The target is a DUF86 domain-containing protein from Methanofollis.

Target sequence: MHDRERISVILADIDRYCADLKEFQIRSTDDLHDKKTYYAVSMVLFSLLNRVIDLGSEMVMGAALGTPATYRDIFRLLENDGIIDRELNRALSSLVYYRNLLSHEYHTFDESDLMEILTRLPQISYFVQQVRAALR

Starting nanobody, numbered sequentially like the target: QVQLVESGGGLVQAGGSLRLSCAASGITISVSAMAWYRQDPGKQRALVARIFVSGSTKYDDSVKGRFTISRDNAKNTVHLQMNSLKPEDTAVYYCNARSLRDLRKYWGQGTQVTVSS

Predicted complex (target, then binder):
């Protein structure tokens, strides 16, 4: 069953996190030199990625596409059913890797990884716009 | 109430063309994944062509280069242009929609395409 109210809350959270990220005005790794900025951006990105996964999961459940074995399965199931195309699946699935890096706090995670996540914000925005258009 | 109504099927000679149309009501195709499936007697429906919400397309290998799926959002209609038809294209063709709004699937009644040699 589709839960419009839960999806609306998730979309609002994504919008807020995206607005926070824009406010930071991160253009290069130099902007992440300050530790407070680095950790603030890291936390907002982690929260954003979790909400994107939550959105995908709600859509899998609402479309009755089965139980995903992994977070990456969420986006593969959505592509197989025609809900998202291959390019969007590839972009969103790559975020699962970075979300796992952020949660495990590996000492090799750094500013360049954060910049890679930031390059995918347009794909997140596109995904959100598709869902929003469907709900209106 | 959601309805998908196919039209444009019929009898055609090998090498000919047909254009199938799927008129949708109660659903907005611009926020739906639309597809054409075919069904042979005694078999399950098989994907022929899909147009994603994004506008990207996917085709079964057997029809690639011969069939084109398209949509007209203003008329809420999906089309399947079928060129260079072969006898093996003979089947009942169904319009299918996966709505992003309610995440439900909808099916049309089907239209018969028969290609004679």
């Amino acid at each position: 069953m589709h839960d419009r109210e839960r999806i609306s809350v998730i979309l609002a959270d994504i919008d807020r996190y995206c607005a926070d990220l824009k406010e930071f005005q991160i253009r290069s790794t130099d902007d992440l030199h300050d530790k407070k900025t680095y950790y603030a951006v890291s936390m907002v990105l982690f929260s954003l990625l979790n909400r994107v996964i939550d959105l995908g999961s709600e859509m899998v459940m609402g479309a009755a596409l089965g139980t995903p074995a992994t977070y990456r399965d969420i986006f593969r199931l959505l592509e197989n059913d025609g809900i998202i195309d291959r390019e969007l699946n590839r972009a969103l699935s790559s975020l699962v890797y970075y979300r796992n890096l952020l949660s495990h706090e590996y000492h090799t995670f750094d500013e360049s990884d954060l910049m890679e996540i930031l390059t995918r914000l347009p794909q997140i925005s596109y995904f959100v716009q598709q869902v929003r258009a469907a709900l209106r | 109430q959601v309805q998908l109504v196919e039209s444009g099927g019929g009898l055609v000679q090998a090498g000919g063309s047909l254009r199938l149309s799927c008129a949708a009501s109660g659903i907005t195709i611009s926020v739906s994944a639309m597809a054409w499936y075919r069904q042979d007697p005694g078999k399950q429906r098989a994907l022929v062509a899909r147009i994603f919400v994004s506008g990207s397309t996917k085709y079964d290998d057997s029809v690639k280069g011969r069939f084109t799926i398209s949509r007209d959002n203003a008329k809420n209609t999906v089309h399947l242009q079928m060129n260079s038809l072969k006898p093996e294209d003979t089947a009942v063709y169904y319009c299918n929609a996966r709505s992003l709004r309610d995440l439900r699937k909808y099916w049309g009644q089907g239209t018969q395409v028969t290609v004679s040699s």

Every structure here, and every gain, loss or tie, comes from computation rather than measurement.

## Mutant 1

We begin with K105Y, in the binder's CDR3 loop, where Lys105 forms a salt bridge with the target's Asp81. Predicted affinity decreases sharply, so the starting design remains the incumbent, our best so far. Tyrosine still hydrogen-bonds to Asp81, but a neutral hydroxyl is probably a poor substitute for a positive charge.

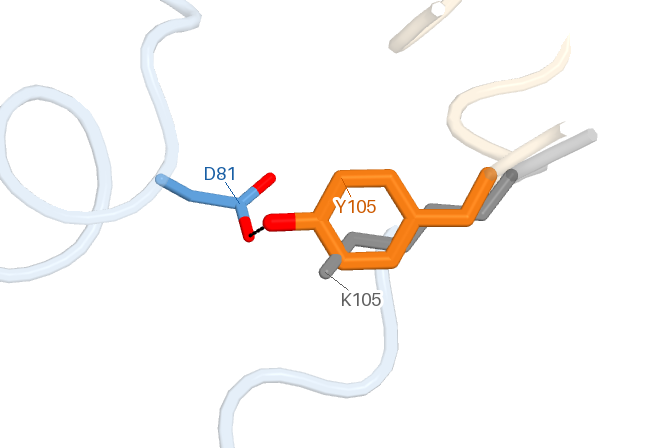
K105Y beside target Asp81, with the old side chain gray, the new one orange and target residues blue. Only one of the repeated predictions is pictured each time, with dashes for its possible hydrogen bonds; the text follows the consensus of the predictions, so the two can differ.

## Mutant 2

R50V takes us to CDR2. The binder's Arg50 hydrogen-bonds to the backbone of target Asp81 and rests against Gly82. The replacement is computed to be highly unfavorable, and we keep the incumbent. No reliable binding arrangement emerges, plausibly because valine has neither arginine's reach nor its hydrogen-bond donors.

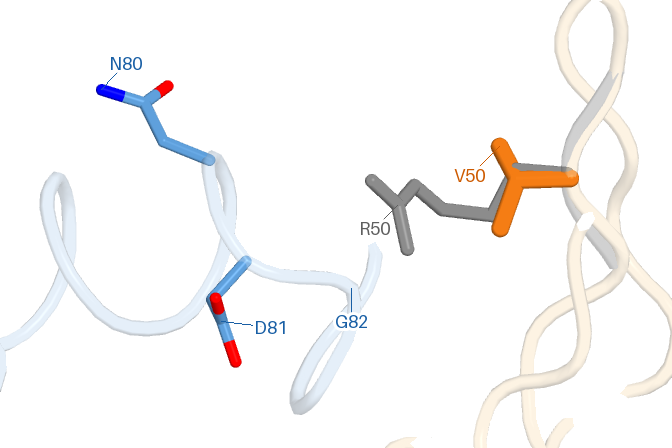
R50V overlaid on the incumbent's pose, with target Asn80, Asp81 and Gly82.

## Mutant 3

D102L+L103T changes two CDR3 neighbors. Asp102 only grazes the target's His2 and Gly62, while Leu103 lies against its Met59, Gly62 and Ala63. The pair is predicted to weaken binding greatly and is dropped. The model cannot place this mutant with confidence. Short, polar threonine may suit that nonpolar patch poorly, but either replacement could be responsible.

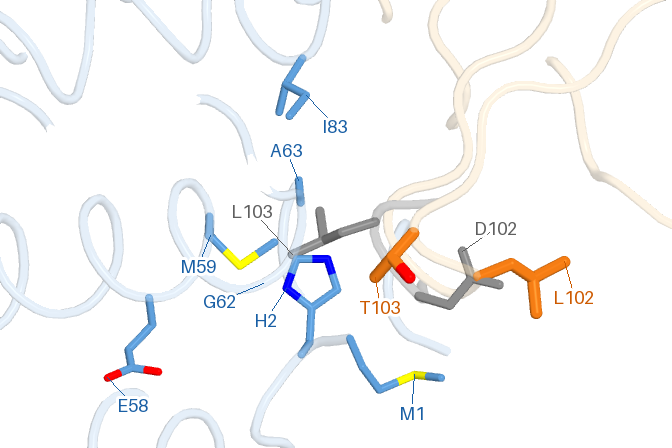
D102L+L103T near target His2, Met59, Gly62 and Ala63.

## Mutant 4

Now consider S54N in CDR2, where serine hydrogen-bonds to the target's Asp85 and touches its Tyr126. Predicted affinity decreases, and serine stays. Asparagine makes the same contacts, so they do not explain the loss.

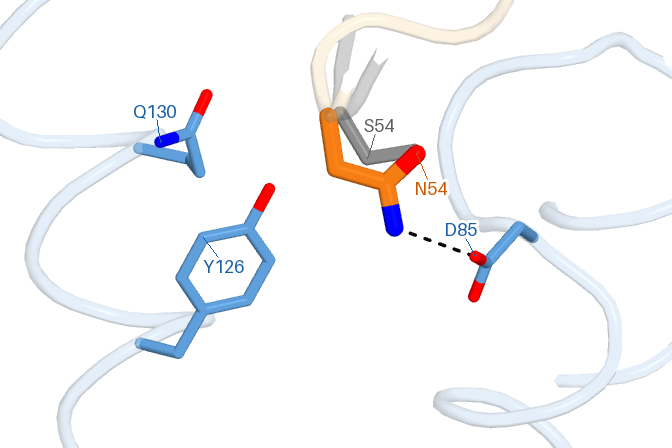
S54N with target Asp85, Tyr126 and Gln130.

## Mutant 5

R50E+L100V alters both the arginine that bonds to the target's Asp81 backbone and a CDR3 leucine nestled against target Ile83, Gln130 and Ala134. This combination is computed to be very unfavorable, leaving the incumbent in place. Its position on the target is uncertain. Glutamate would bring negative charge near Asp81, and valine would shorten a nonpolar contact, though we cannot separate the effects.

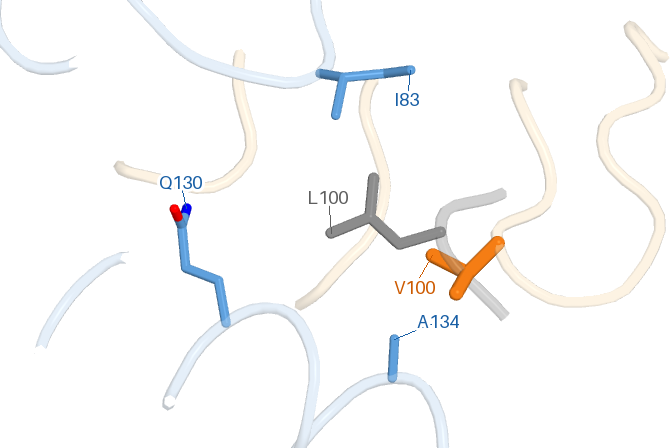
The L100V replacement overlaid on the incumbent's pose, with target Ile83, Gln130 and Ala134.

## Mutant 6

R50G removes the binder side chain that reaches the target's Asp81 and Gly82. We see a large decrease in predicted affinity and retain arginine. Again there is no dependable model of the complex. Since valine and glycine both fare badly here, the likely common cause is losing arginine's long reach to the target backbone.

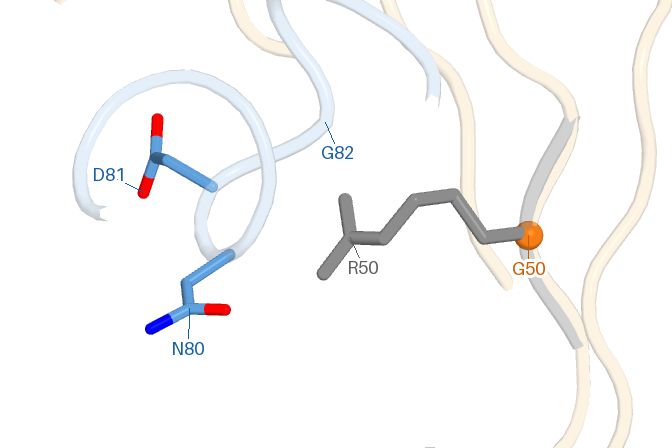
R50G overlaid on the incumbent's pose, with target Asn80, Asp81 and Gly82.

## Mutant 7

With S54Y we revisit the serine that contacts target Asp85 and Tyr126. The replacement is predicted to weaken binding and is not kept. Tyrosine meets the target's Leu88, Tyr126 and Phe127 but gives up the Asp85 hydrogen bond. Elsewhere, binder Ala33 leaves target Gly82, binder Arg98 loses its bond to the Ala63 backbone, and binder Leu100 leaves Ile83. The ring may be nudging the whole nanobody aside.

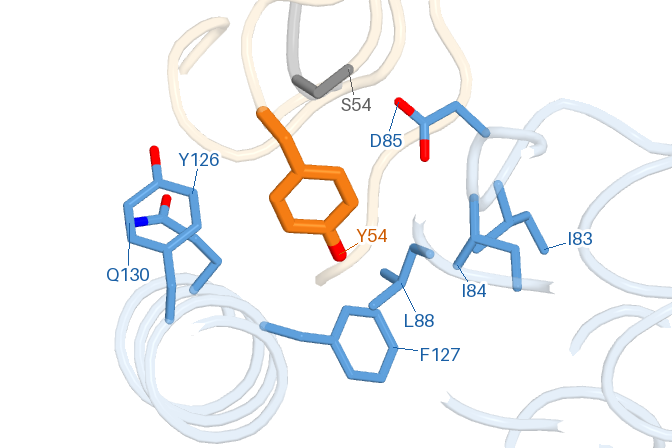
S54Y among target Asp85, Leu88, Tyr126 and Phe127.

## Mutant 8

L100M exchanges one hydrophobic side chain for another where the binder meets target Ile83, Gln130 and Ala134. Predicted affinity decreases steeply, so leucine remains. Methionine keeps Ile83 and Ala134 and trades Gln130 for Met59, while the binder's Val31 loses touch with target Ala133 and Ala134. Perhaps the longer, unbranched chain seats the binder differently, so hydrophobicity alone is not enough.

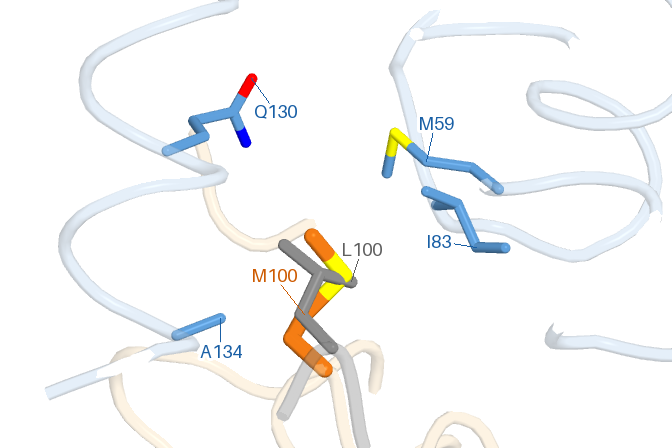
L100M with target Met59, Ile83, Gln130 and Ala134.

## Mutant 9

Next comes R101L+L103I, in CDR3. Arg101 touches target Ala134 and hydrogen-bonds to the Arg136 backbone, but sits near the like charge of Arg4. Leu103 covers target Met59, Gly62 and Ala63. Together the replacements are predicted to weaken binding severely, and the incumbent stands. No trustworthy placement is found. Isoleucine branches closer to the backbone than leucine and might fit poorly, though neither change is isolated.

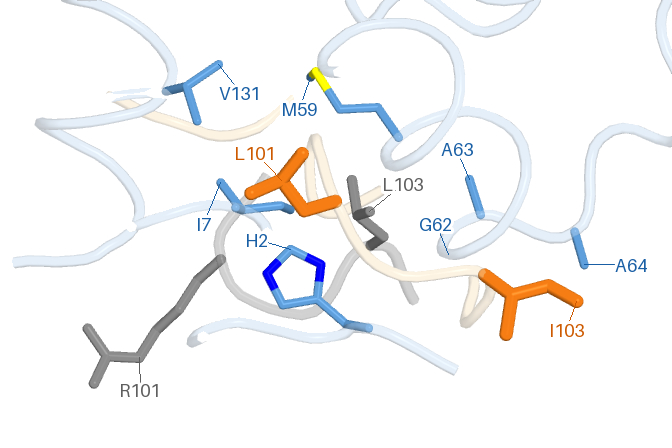
R101L+L103I overlaid on the incumbent's pose, near target Ile7, Met59, Gly62 and Ala63.

## Mutant 10

L100A trims the binder's leucine against target Ile83, Gln130 and Ala134 to a methyl group. This is computed to be strongly unfavorable and is set aside. The complex has no well-defined arrangement, presumably because alanine leaves the space underfilled. Taken with methionine, this suggests that both size and shape matter.

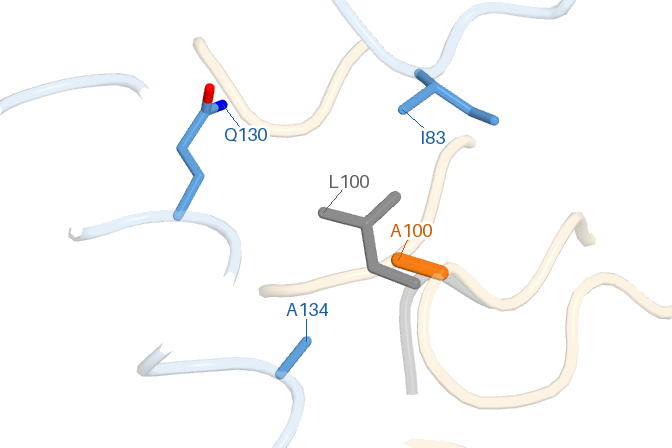
L100A overlaid on the incumbent's pose, with target Ile83, Gln130 and Ala134.

## Mutant 11

In D102T+L103V, the binder's aspartate skimming target His2 and Gly62 changes along with its leucine on Met59, Gly62 and Ala63. Predicted affinity decreases by a wide margin, and neither replacement carries forward. The docking is again uncertain. Threonine, isoleucine and valine at 103 all branch at the beta carbon, which may suit this patch badly, but each arrives with a second change.

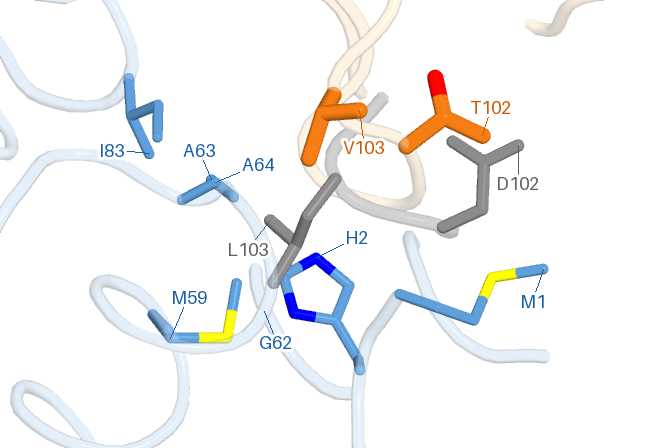
D102T+L103V near target His2, Met59, Gly62 and Ala63.

## Mutant 12

S56P+R101V spans two loops. In CDR2, Ser56 touches and hydrogen-bonds to target Asp85; in CDR3, Arg101 contacts target Ala134 and Arg136, close to Arg4. The mutant is predicted to weaken binding drastically, so the incumbent holds. We get no credible geometry to inspect. Proline lacks serine's hydroxyl and constrains the backbone, a possible cause, although valine may contribute.

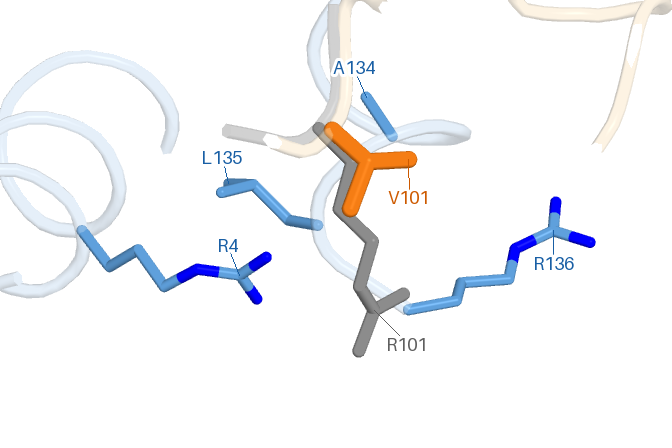
The R101V replacement with target Arg4, Ala134, Leu135 and Arg136.

## Mutant 13

R101S changes that same binder arginine alone, beside target Arg4, Ala134 and Arg136. Predicted affinity is essentially unchanged, and we stay with the incumbent. Serine hydrogen-bonds to the Ala134 backbone, and its own backbone bonds to Arg4. These bonds and relief from charge repulsion may offset the lost contacts. Losing Arg101 therefore seems insufficient to explain the earlier double mutants.

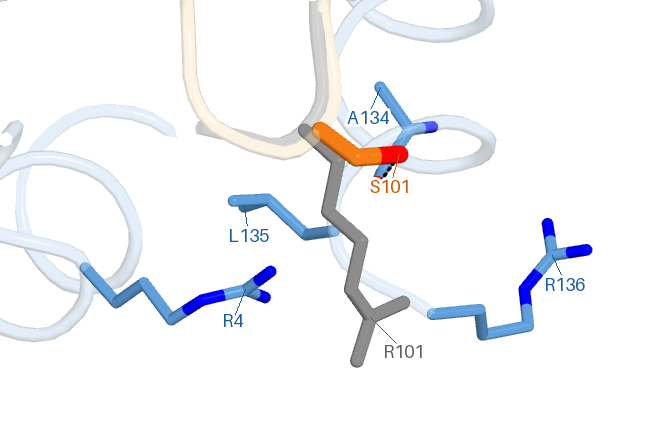
R101S with target Arg4, Ala134, Leu135 and Arg136.

## Mutant 14

L100K+D102V replaces the binder's leucine on target Ile83, Gln130 and Ala134, plus the aspartate that brushes His2 and Gly62. The result is computed to be deeply unfavorable, and both are discarded. The model settles on no convincing arrangement. Putting a charge on a largely nonpolar surface is probably costly, though valine's share is unknown.

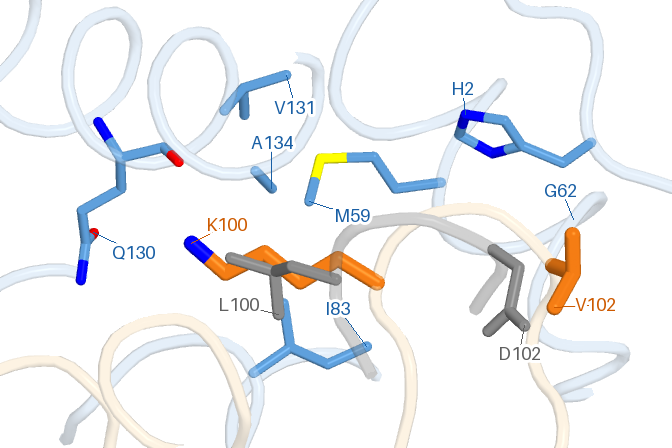
L100K+D102V overlaid on the incumbent's pose, near target His2, Gly62, Ile83 and Ala134.

## Mutant 15

S54N+L100F enlarges two binder residues, the serine at target Asp85 and Tyr126 and the leucine at Ile83, Gln130 and Ala134. There is a large decrease in predicted affinity, and the incumbent stays. This complex cannot be modelled reliably. S54N alone costs less, suggesting that phenylalanine adds to the penalty, perhaps through its rigid bulk.

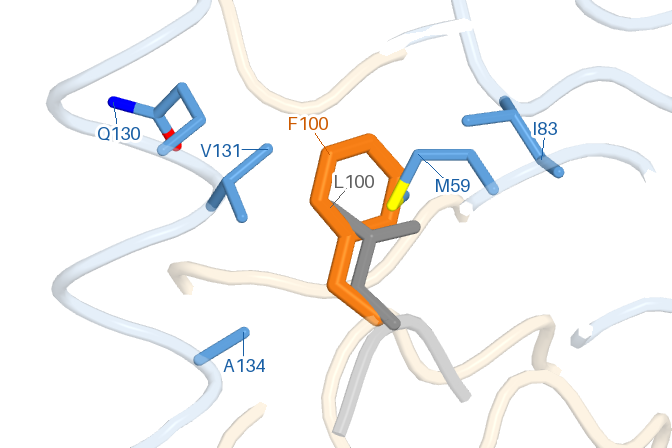
The L100F replacement with target Met59, Ile83, Gln130 and Ala134.

## Mutant 16

V31T takes us to CDR1, where valine rests on the target's Ala133 and Ala134. Predicted affinity increases, making this mutant the incumbent. Threonine, similar in shape, keeps both contacts, and binder Arg101 gains a hydrogen bond to the target's Leu135 backbone. A small shift in seating may help, but the contacts reveal no direct role for the new hydroxyl.

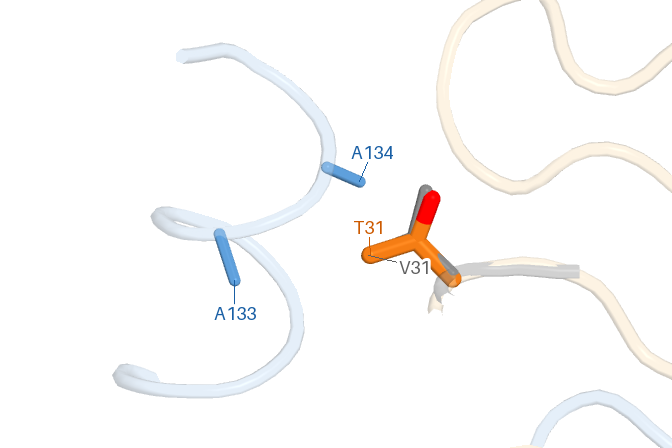
V31T against target Ala133 and Ala134.

## Mutant 17

S56T+R98M is built on the V31T design. Ser56 hydrogen-bonds to target Asp85. Arg98, in CDR3, bonds to the target's Ala63 backbone, forms a salt bridge with Asp81 and touches Ile83. The pair is predicted to strengthen binding, and both replacements join the incumbent.

Threonine preserves the Asp85 bond, while methionine gives up the polar links and lies against Ala63 and Ile83. Binder Arg50 shifts its packing from target Gly82 to Asp81 and adds a bond to the Asn80 backbone. Binder Phe52 reaches target Glu79, and binder Arg101 loses a bond to the Ala134 backbone. Nonpolar packing and the adjusted CDR2 contacts may outweigh the losses, but we cannot credit either replacement alone.

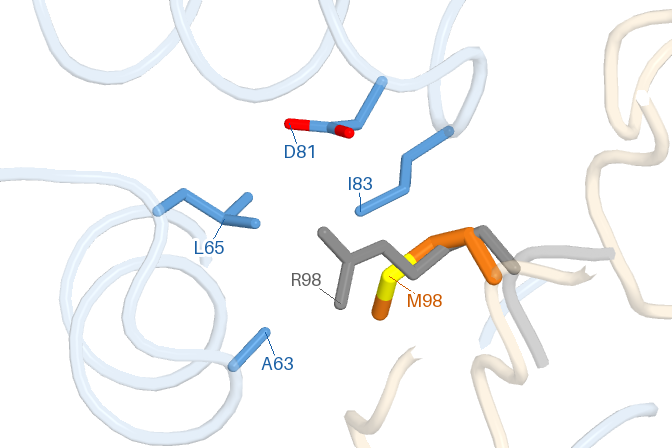
The R98M replacement with target Ala63, Leu65, Asp81 and Ile83.

## The overall best

The best design carries V31T+S56T+R98M. Its predicted affinity increases greatly over the start, and its interface is modelled with confidence.

Final sequence: QVQLVESGGGLVQAGGSLRLSCAASGITISTSAMAWYRQDPGKQRALVARIFVSGTTKYDDSVKGRFTISRDNAKNTVHLQMNSLKPEDTAVYYCNAMSLRDLRKYWGQGTQVTVSS

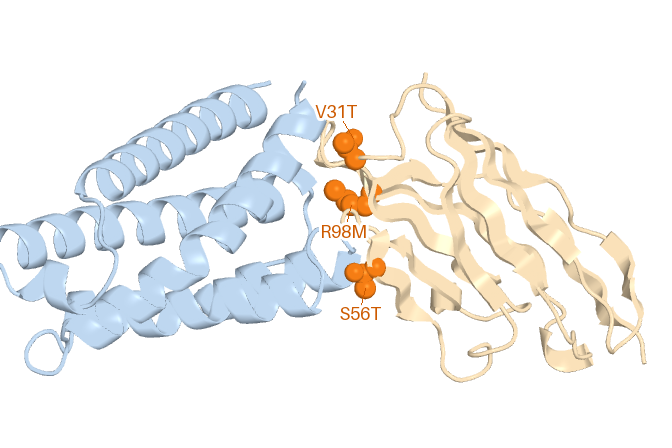
The final complex, with the target pale blue, the binder pale orange and side chains that differ from the start as orange spheres.

So what does this target want? Along its Asn80 to Asp85 stretch, the predictions favor well-placed polar partners: the binder's Arg50 reaching the backbone, Lys105 pairing with Asp81, and small hydroxyl residues at 54 and 56 bonding to Asp85. Binder Ala33, Phe52 and Val53 also line this stretch, though they go untested.

On the target's nonpolar surface of Met59, Ala63, Ile83 and Ala134, the predictions favor leucine at binder position 100 and probably at 103, which is only ever changed in pairs. Methionine at 98 suits this surface when accompanied by Thr56, and threonine is preferred to valine at 31. Position 101 tolerates serine, while the needs of 102 remain unresolved.

The computed results argue against removing Arg50 or the charge at 105, enlarging Ser54, or reshaping Leu100. More tentatively, they discourage proline at 56 and beta-branched residues at 103.